The target was an RRM domain-containing protein from a flowering plant (Mesangiospermae), with the sequence: MDCVVQNYTAGNPAPVLYVKNLAKDVIADDFYYIFGSLFGSVEAAKSGLQVKLMQEGRMRGQAFLTFPSIELAHLALNRVNGYVLKGKPMIIQFGRNPLLLKLDLVHLLYNR

The starting binder was an antibody Fv of 223 residues: VH: QVQLQESGAEVMKPGASVKISCKATGYTSNNNYIEWVKQRPGHGLEWIGEILTGSGRTYYNEKFKGKATFTADTSSNTAYMQLSSLTSEDSAVYYCARIIIDGMYWGQGTTLTVSS VL: DIELTQSPATLSVTPGDSVSLSCRASQSVNKLLHWYQQKSHESPRLLIKYATKLESGIPSRFSGSGSGTDFTLSINSVETEDFGMYFCQQLVGKVFTFGGGTKLEIK

The predicted pose of the binder on its target:
């Protein structure tokens, strides 16, 4: 719980990007299109990028983007931070996706 | 397969302007980061800046602001760099390049000679 | 801008020698550093991406190491086709600067 809140601060590179200031009508496919420019295609982005778009609650208008590596997340942050998506500039920083972190730990513990 | 084809060599006089093209083929998307790089003998490689072709979003190395201008034509999947107020220091090979997370593609280079 | 300093400027070797080329950054670039080879009258060719990852189609005698500010390109048993210029590039700063290059030439 406490680690999740603290991981939304900018700074240290991580394989997850935390995105804020999203327009209400943003959908997951918008991210595949935008990051398709970096992955080489929309299909490559769908295969390599995990999108968790927060559509309800206090985190509405926020998203977590999980990249295949820290290096790729860093490059993506550098290129895409401030990109105007559906009228609003995205604010991007390094972070963690709490759901994916929990699932990774479960898979490691049960050797699956 | 991805390829970047640049326009041919140019010989220009001081004070003129020139526009170099970079046509991308083998892509399924028209939304690409295209980088521009200058190479003079003895000065190595200099990053000029970039354009995101779908949106027209640009970023320039401060050293080249006022010298270089990027545009793109998404219908032809072609990026352009215009160099203005040419001097002998603008004589160089100019590359376009596409950086993606899995690799990088370079144009063949455009040689620009500025002489009186 | 982040400056990259490559050393040595020139490295003269005999085919079969093993060599290391240095690239140092003025501030941390983590692992966002690429190595290129450029032969006369050719475009740069990507060798190593993200400091340590060998690009597809590049011979395994090439390897990269380092993170942060200090990076090394190693060539184990140089071949005649390896002579040329070698550049590093960082992708952390707003300007993706290159190092000044190392010329690998035959002794």

Residues are numbered sequentially along each chain, and those of the binder are marked heavy or light. The site was mainly helical and joined two stretches of the target, Tyr33 to Gly40 and Ile70 to Tyr83. It offered the hydrophobic side chains of Leu38, Phe39, Leu72 and Leu75 alongside the polar or charged Glu71, His74, Asn78 and Arg79. All structures and changes in binding were computed, and none was measured experimentally. Each step was made on the best design so far, termed the reference, and compared with it.

The first step, heavy Y33K/E50S, was predicted to destabilize the complex greatly. In the reference, heavy Tyr33 lay against target Ser37, Leu38 and Arg79, and heavy Glu50 formed a salt bridge with that arginine. The variant could not be placed reliably on the target. Removing an acid while adding a lysine beside Arg79 probably made the local charge unfavorable, although the substitutions were not tested separately.

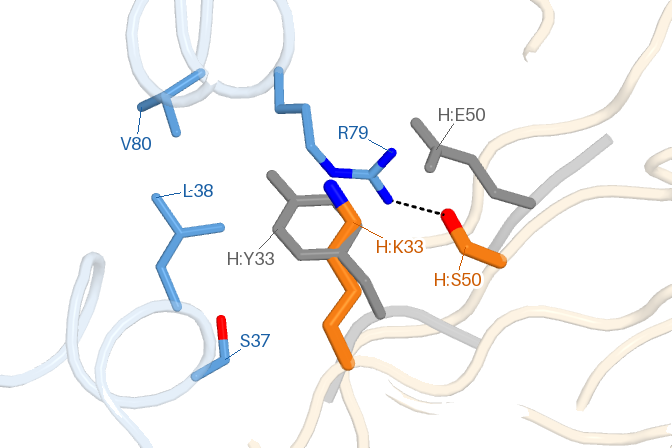
Heavy Y33K/E50S, with old side chains in gray, new ones in orange and target Ser37, Leu38, Arg79 and Val80 in blue. Here and below, any dashes link polar atoms that lie close in one sampled model; some don't hold up in repeat predictions, and the text doesn't count them.

Light N30S left predicted stability essentially unchanged and was not retained. The CDR-L1 asparagine had hydrogen-bonded to target His74, whereas the shorter serine only grazed His74 and Pro13, suggesting that the bond contributed little.

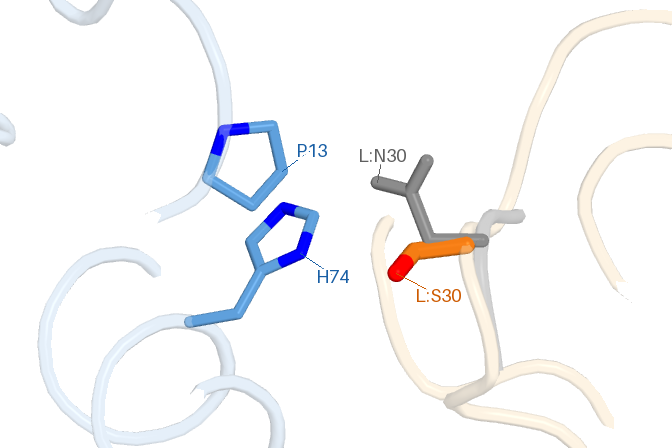
Light N30S beside target Pro13 and His74.

Heavy E35W was predicted to destabilize the complex. The CDR-H1 glutamate had formed a salt bridge with target Arg79, which the tryptophan scarcely touched, and heavy Arg98 also lost its hydrogen bond to the target Ser37 backbone. Both the missing charge and the added bulk may have mattered.

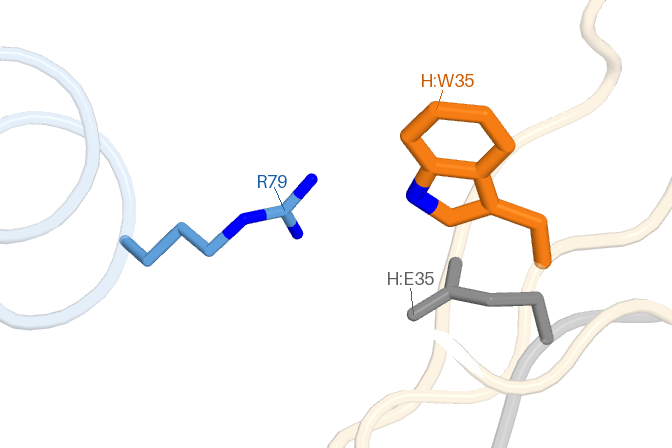
Heavy E35W with target Arg79.

Heavy T28S was neutral in the prediction and was set aside. The threonine had made only glancing contact with target Ser41 and Glu43. Serine gained a hydrogen bond to Glu43, but at the rim of an interface such a bond may do little more than replace one to water.

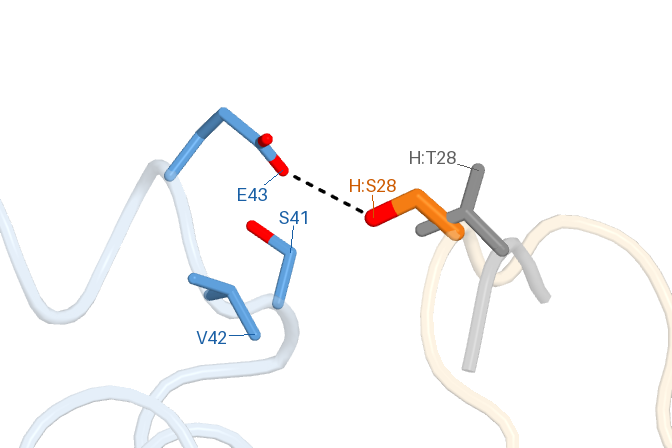
Heavy T28S near target Ser41, Val42 and Glu43.

With heavy I34M/I100T, predicted stability again held steady, and the starting design remained the reference. Neither residue at heavy position 34 contacted the target consistently. In CDR-H3, threonine kept the isoleucine's contact with target Leu38 but not with Gly40. Elsewhere, light Lys94 gained a hydrogen bond to the target Asn78 backbone while approaching the like charge of Arg79, so gains and losses may have cancelled.

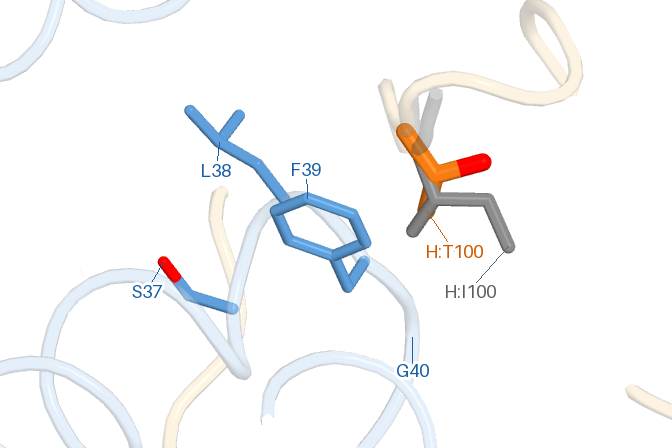
Heavy I100T with target Ser37, Leu38, Phe39 and Gly40.

Light K31R/L32R was predicted to destabilize the complex severely. Light Lys31 had rested on target Glu71, and light Leu32 on Glu71, His74 and Leu75. No dependable binding orientation emerged for the variant. Burying a charge in place of the leucine was a plausible cause, though the effect of the other substitution could not be separated.

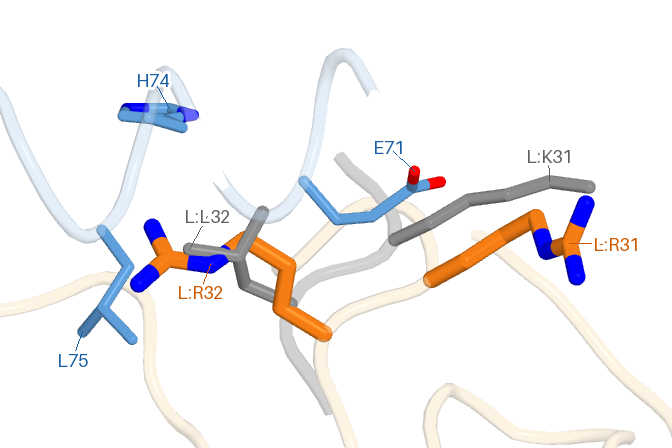
Light K31R/L32R opposite target Glu71, His74 and Leu75.

Light V92A was predicted to stabilize the complex greatly and gave a new reference. The CDR-L3 valine had leaned on target His74 while its backbone hydrogen-bonded to Asn78. With alanine, the backbone bonded to both, suggesting that the smaller side chain let the loop settle more closely against the helix. Heavy Ile100 also gained contact with target Arg79, and light Phe96 with target Leu75, although the hydrogen bonds from heavy Ile101 to target Leu38 and from light Asn30 to target His74 disappeared.

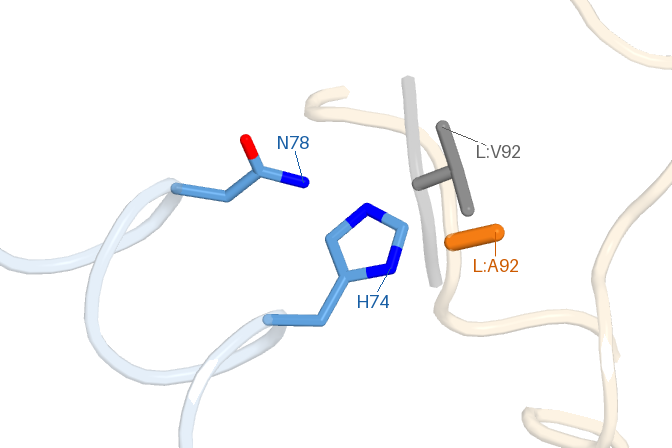
Light V92A beside target His74 and Asn78.

On this background, heavy I101L/light L32K was predicted to be strongly destabilizing. Heavy Ile101 had only brushed target Leu38 in the reference, whereas light Leu32 still covered target Glu71, His74 and Leu75. The variant's placement was too uncertain for its contacts to be read. As with the earlier arginine, a positive charge at light position 32 was the likely liability despite the nearby glutamate, but again it was not tested alone.

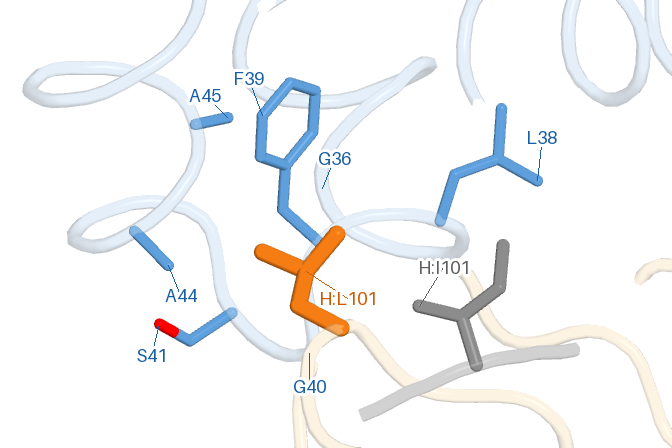
Heavy I101L laid onto the reference pose, with target residues including Leu38, Phe39 and Gly40.

Light Y50F made no appreciable difference to predicted stability and was not kept. The CDR-L2 ring stayed on target Glu71 and exchanged Leu75 for Leu72. The hydrogen bonds lost with light V92A returned, while the packing gained then by heavy Ile100 and light Phe96 vanished. The hydroxyl seemed dispensable, and the two arrangements roughly equivalent.

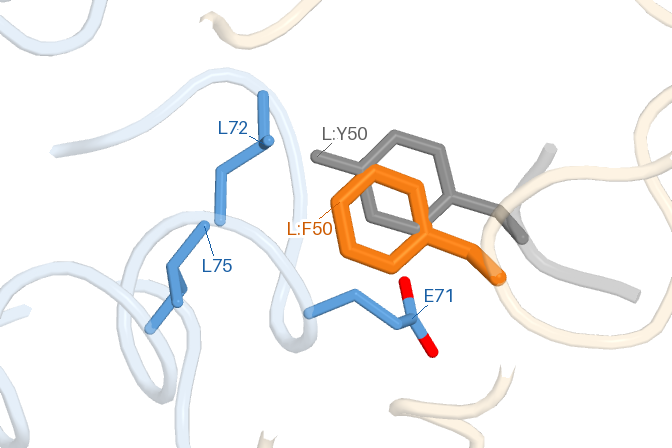
Light Y50F with target Glu71, Leu72 and Leu75.

Light K94F was predicted to destabilize the complex. Phenylalanine preserved the CDR-L3 backbone hydrogen bond to target Arg79 but lost the lysine's packing against Asn78. Heavy Asn31 and heavy Tyr33 lost hydrogen bonds to the target backbone, and heavy Leu52 parted from target Tyr83, suggesting that the rigid ring disturbed the seating of the whole Fv.

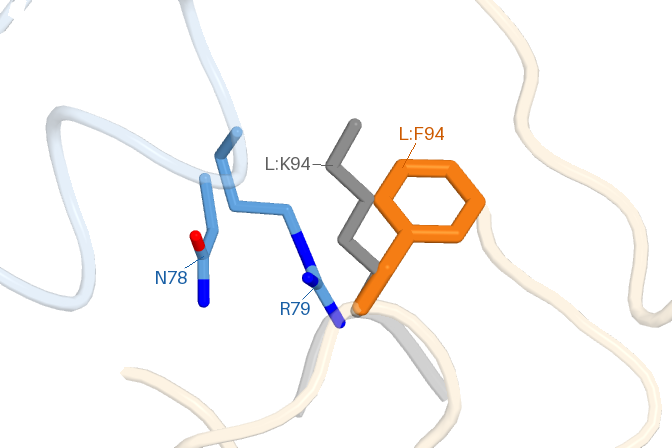
Light K94F beside target Asn78 and Arg79.

For heavy R98S, the prediction was also a less stable complex. The CDR-H3 arginine had by then only skimmed target Ser37 and Gly40, and serine made no consistent contact. That small direct loss hardly explained the result, but heavy Ile100 also left target Arg79, so the arginine may have supported the loop's conformation.

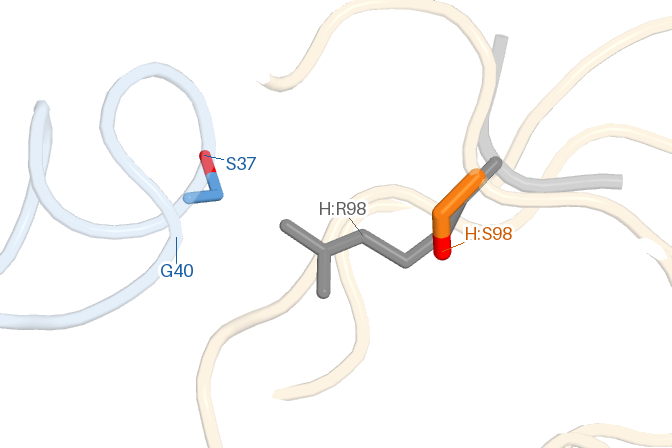
Heavy R98S near target Ser37 and Gly40.

Heavy Y33F was predicted to stabilize the complex and was carried forward with light V92A. The ring gave up its hydrogen bond to the target Arg79 backbone, kept its packing against Ser37, Leu38 and Arg79, and added Val80. Heavy Ile101 regained its backbone bond to target Leu38 and light Tyr50 reached target Leu72, while heavy Ile100 lost contact with target Arg79. The partly hydrophobic surface apparently accommodated the ring better without its hydroxyl.

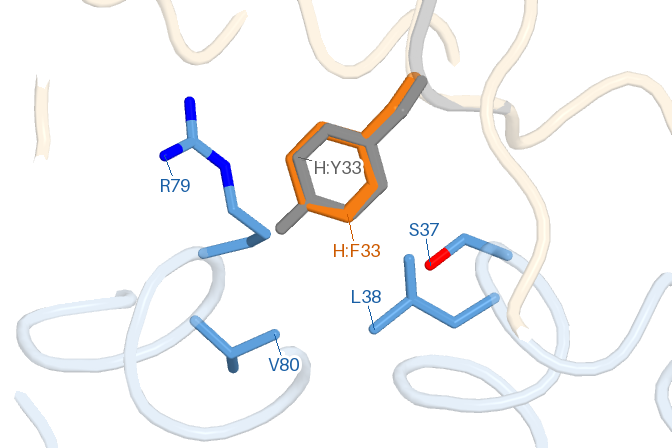
Heavy Y33F among target Ser37, Leu38, Arg79 and Val80.

Heavy Y59R was predicted to destabilize the complex. The CDR-H2 tyrosine had no persistent contact with the target, whereas arginine brought a positive charge close to target Arg79, and light Lys94 lost its backbone bond to that residue. Repulsion probably outweighed the gains, which included a salt bridge from heavy Glu35 and a backbone hydrogen bond from heavy Ile99, both to the same arginine.

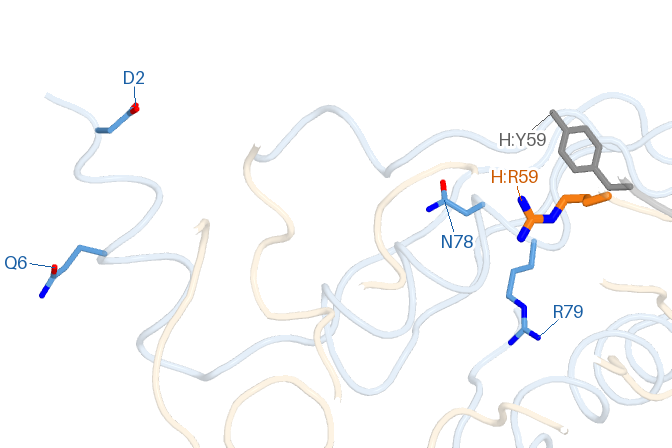
Heavy Y59R with target Asp2, Gln6, Asn78 and Arg79.

Heavy I99L/light N30L was predicted to stabilize the complex, and both substitutions entered the reference. Heavy Ile99 had contacted target Leu75, whereas the differently branched leucine lay against Leu38 and Arg79. Light Leu30 packed against target His74, which the asparagine had scarcely reached in the preceding reference. Better nonpolar packing at either position, or both, could account for the gain.

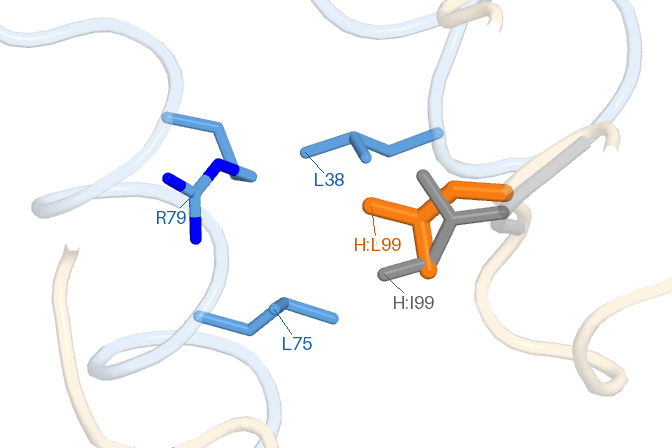
Heavy I99L with target Leu38, Leu75 and Arg79.

Heavy N32D/light L30K was predicted to destabilize the complex and was discarded. Heavy position 32 stayed in marginal contact with target Ser37, while the lysine gave up most of the leucine's contact with target His74. Heavy Glu50 lost its packing against target Arg79 and heavy Arg57 its hold on target Val80, although light Leu32 regained target Leu75. Poorer cover of His74 may have contributed, but an effect of the new aspartate could not be excluded.

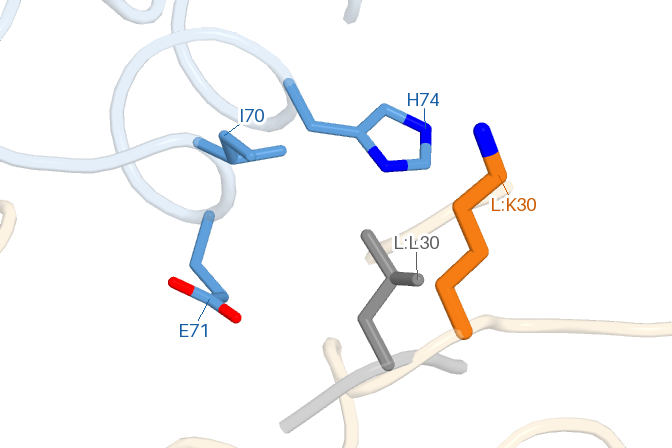
Light L30K beside target Ile70, Glu71 and His74.

The best design therefore carried heavy Y33F/I99L and light N30L/V92A. Its interface was modelled with confidence, and its complex was predicted to be far more stable than the starting one. Its sequence was: VH: QVQLQESGAEVMKPGASVKISCKATGYTSNNNFIEWVKQRPGHGLEWIGEILTGSGRTYYNEKFKGKATFTADTSSNTAYMQLSSLTSEDSAVYYCARLIIDGMYWGQGTTLTVSS VL: DIELTQSPATLSVTPGDSVSLSCRASQSVLKLLHWYQQKSHESPRLLIKYATKLESGIPSRFSGSGSGTDFTLSINSVETEDFGMYFCQQLAGKVFTFGGGTKLEIK

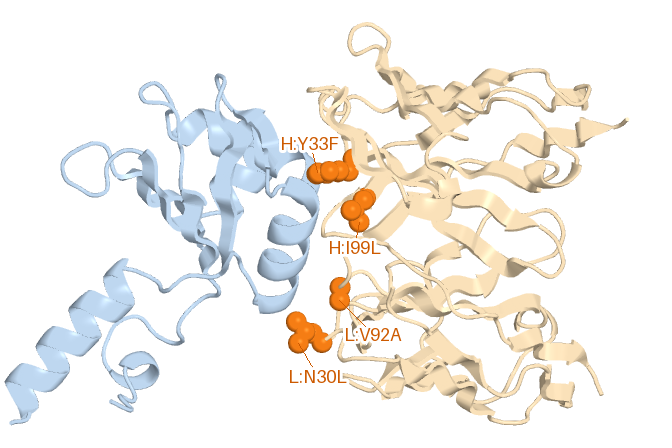
The final complex, with the target in pale blue, the binder in pale orange and the side chains that differ from the start as orange spheres.

Taken together, the predictions favored a binder that surrounded target Arg79 with acidic and nonpolar side chains. Heavy Glu50 supplied the final salt bridge, while heavy Phe33, heavy Leu99 and light Phe96 packed around the arginine. Phenylalanine was preferred to tyrosine at heavy position 33, and glutamate to tryptophan at heavy position 35. Aliphatic residues at heavy positions 99 to 101 covered target Leu38, and heavy Leu52 and Arg57 lay against target Tyr83. Along the helix bearing target His74 and Asn78, the clearest preference was for a small side chain at light position 92, where the backbone made the hydrogen bonds. Leucines at light positions 30 and 32 also appeared suitable, though only from paired substitutions.

The predictions disfavored new positive charge near target Arg79 and, less certainly, at light positions 30 and 32, as well as serine in place of heavy Arg98 and phenylalanine in place of light Lys94. Side-chain hydrogen bonds at the rim made little predicted difference, whereas close fit and complementary charge within the site appeared to matter most.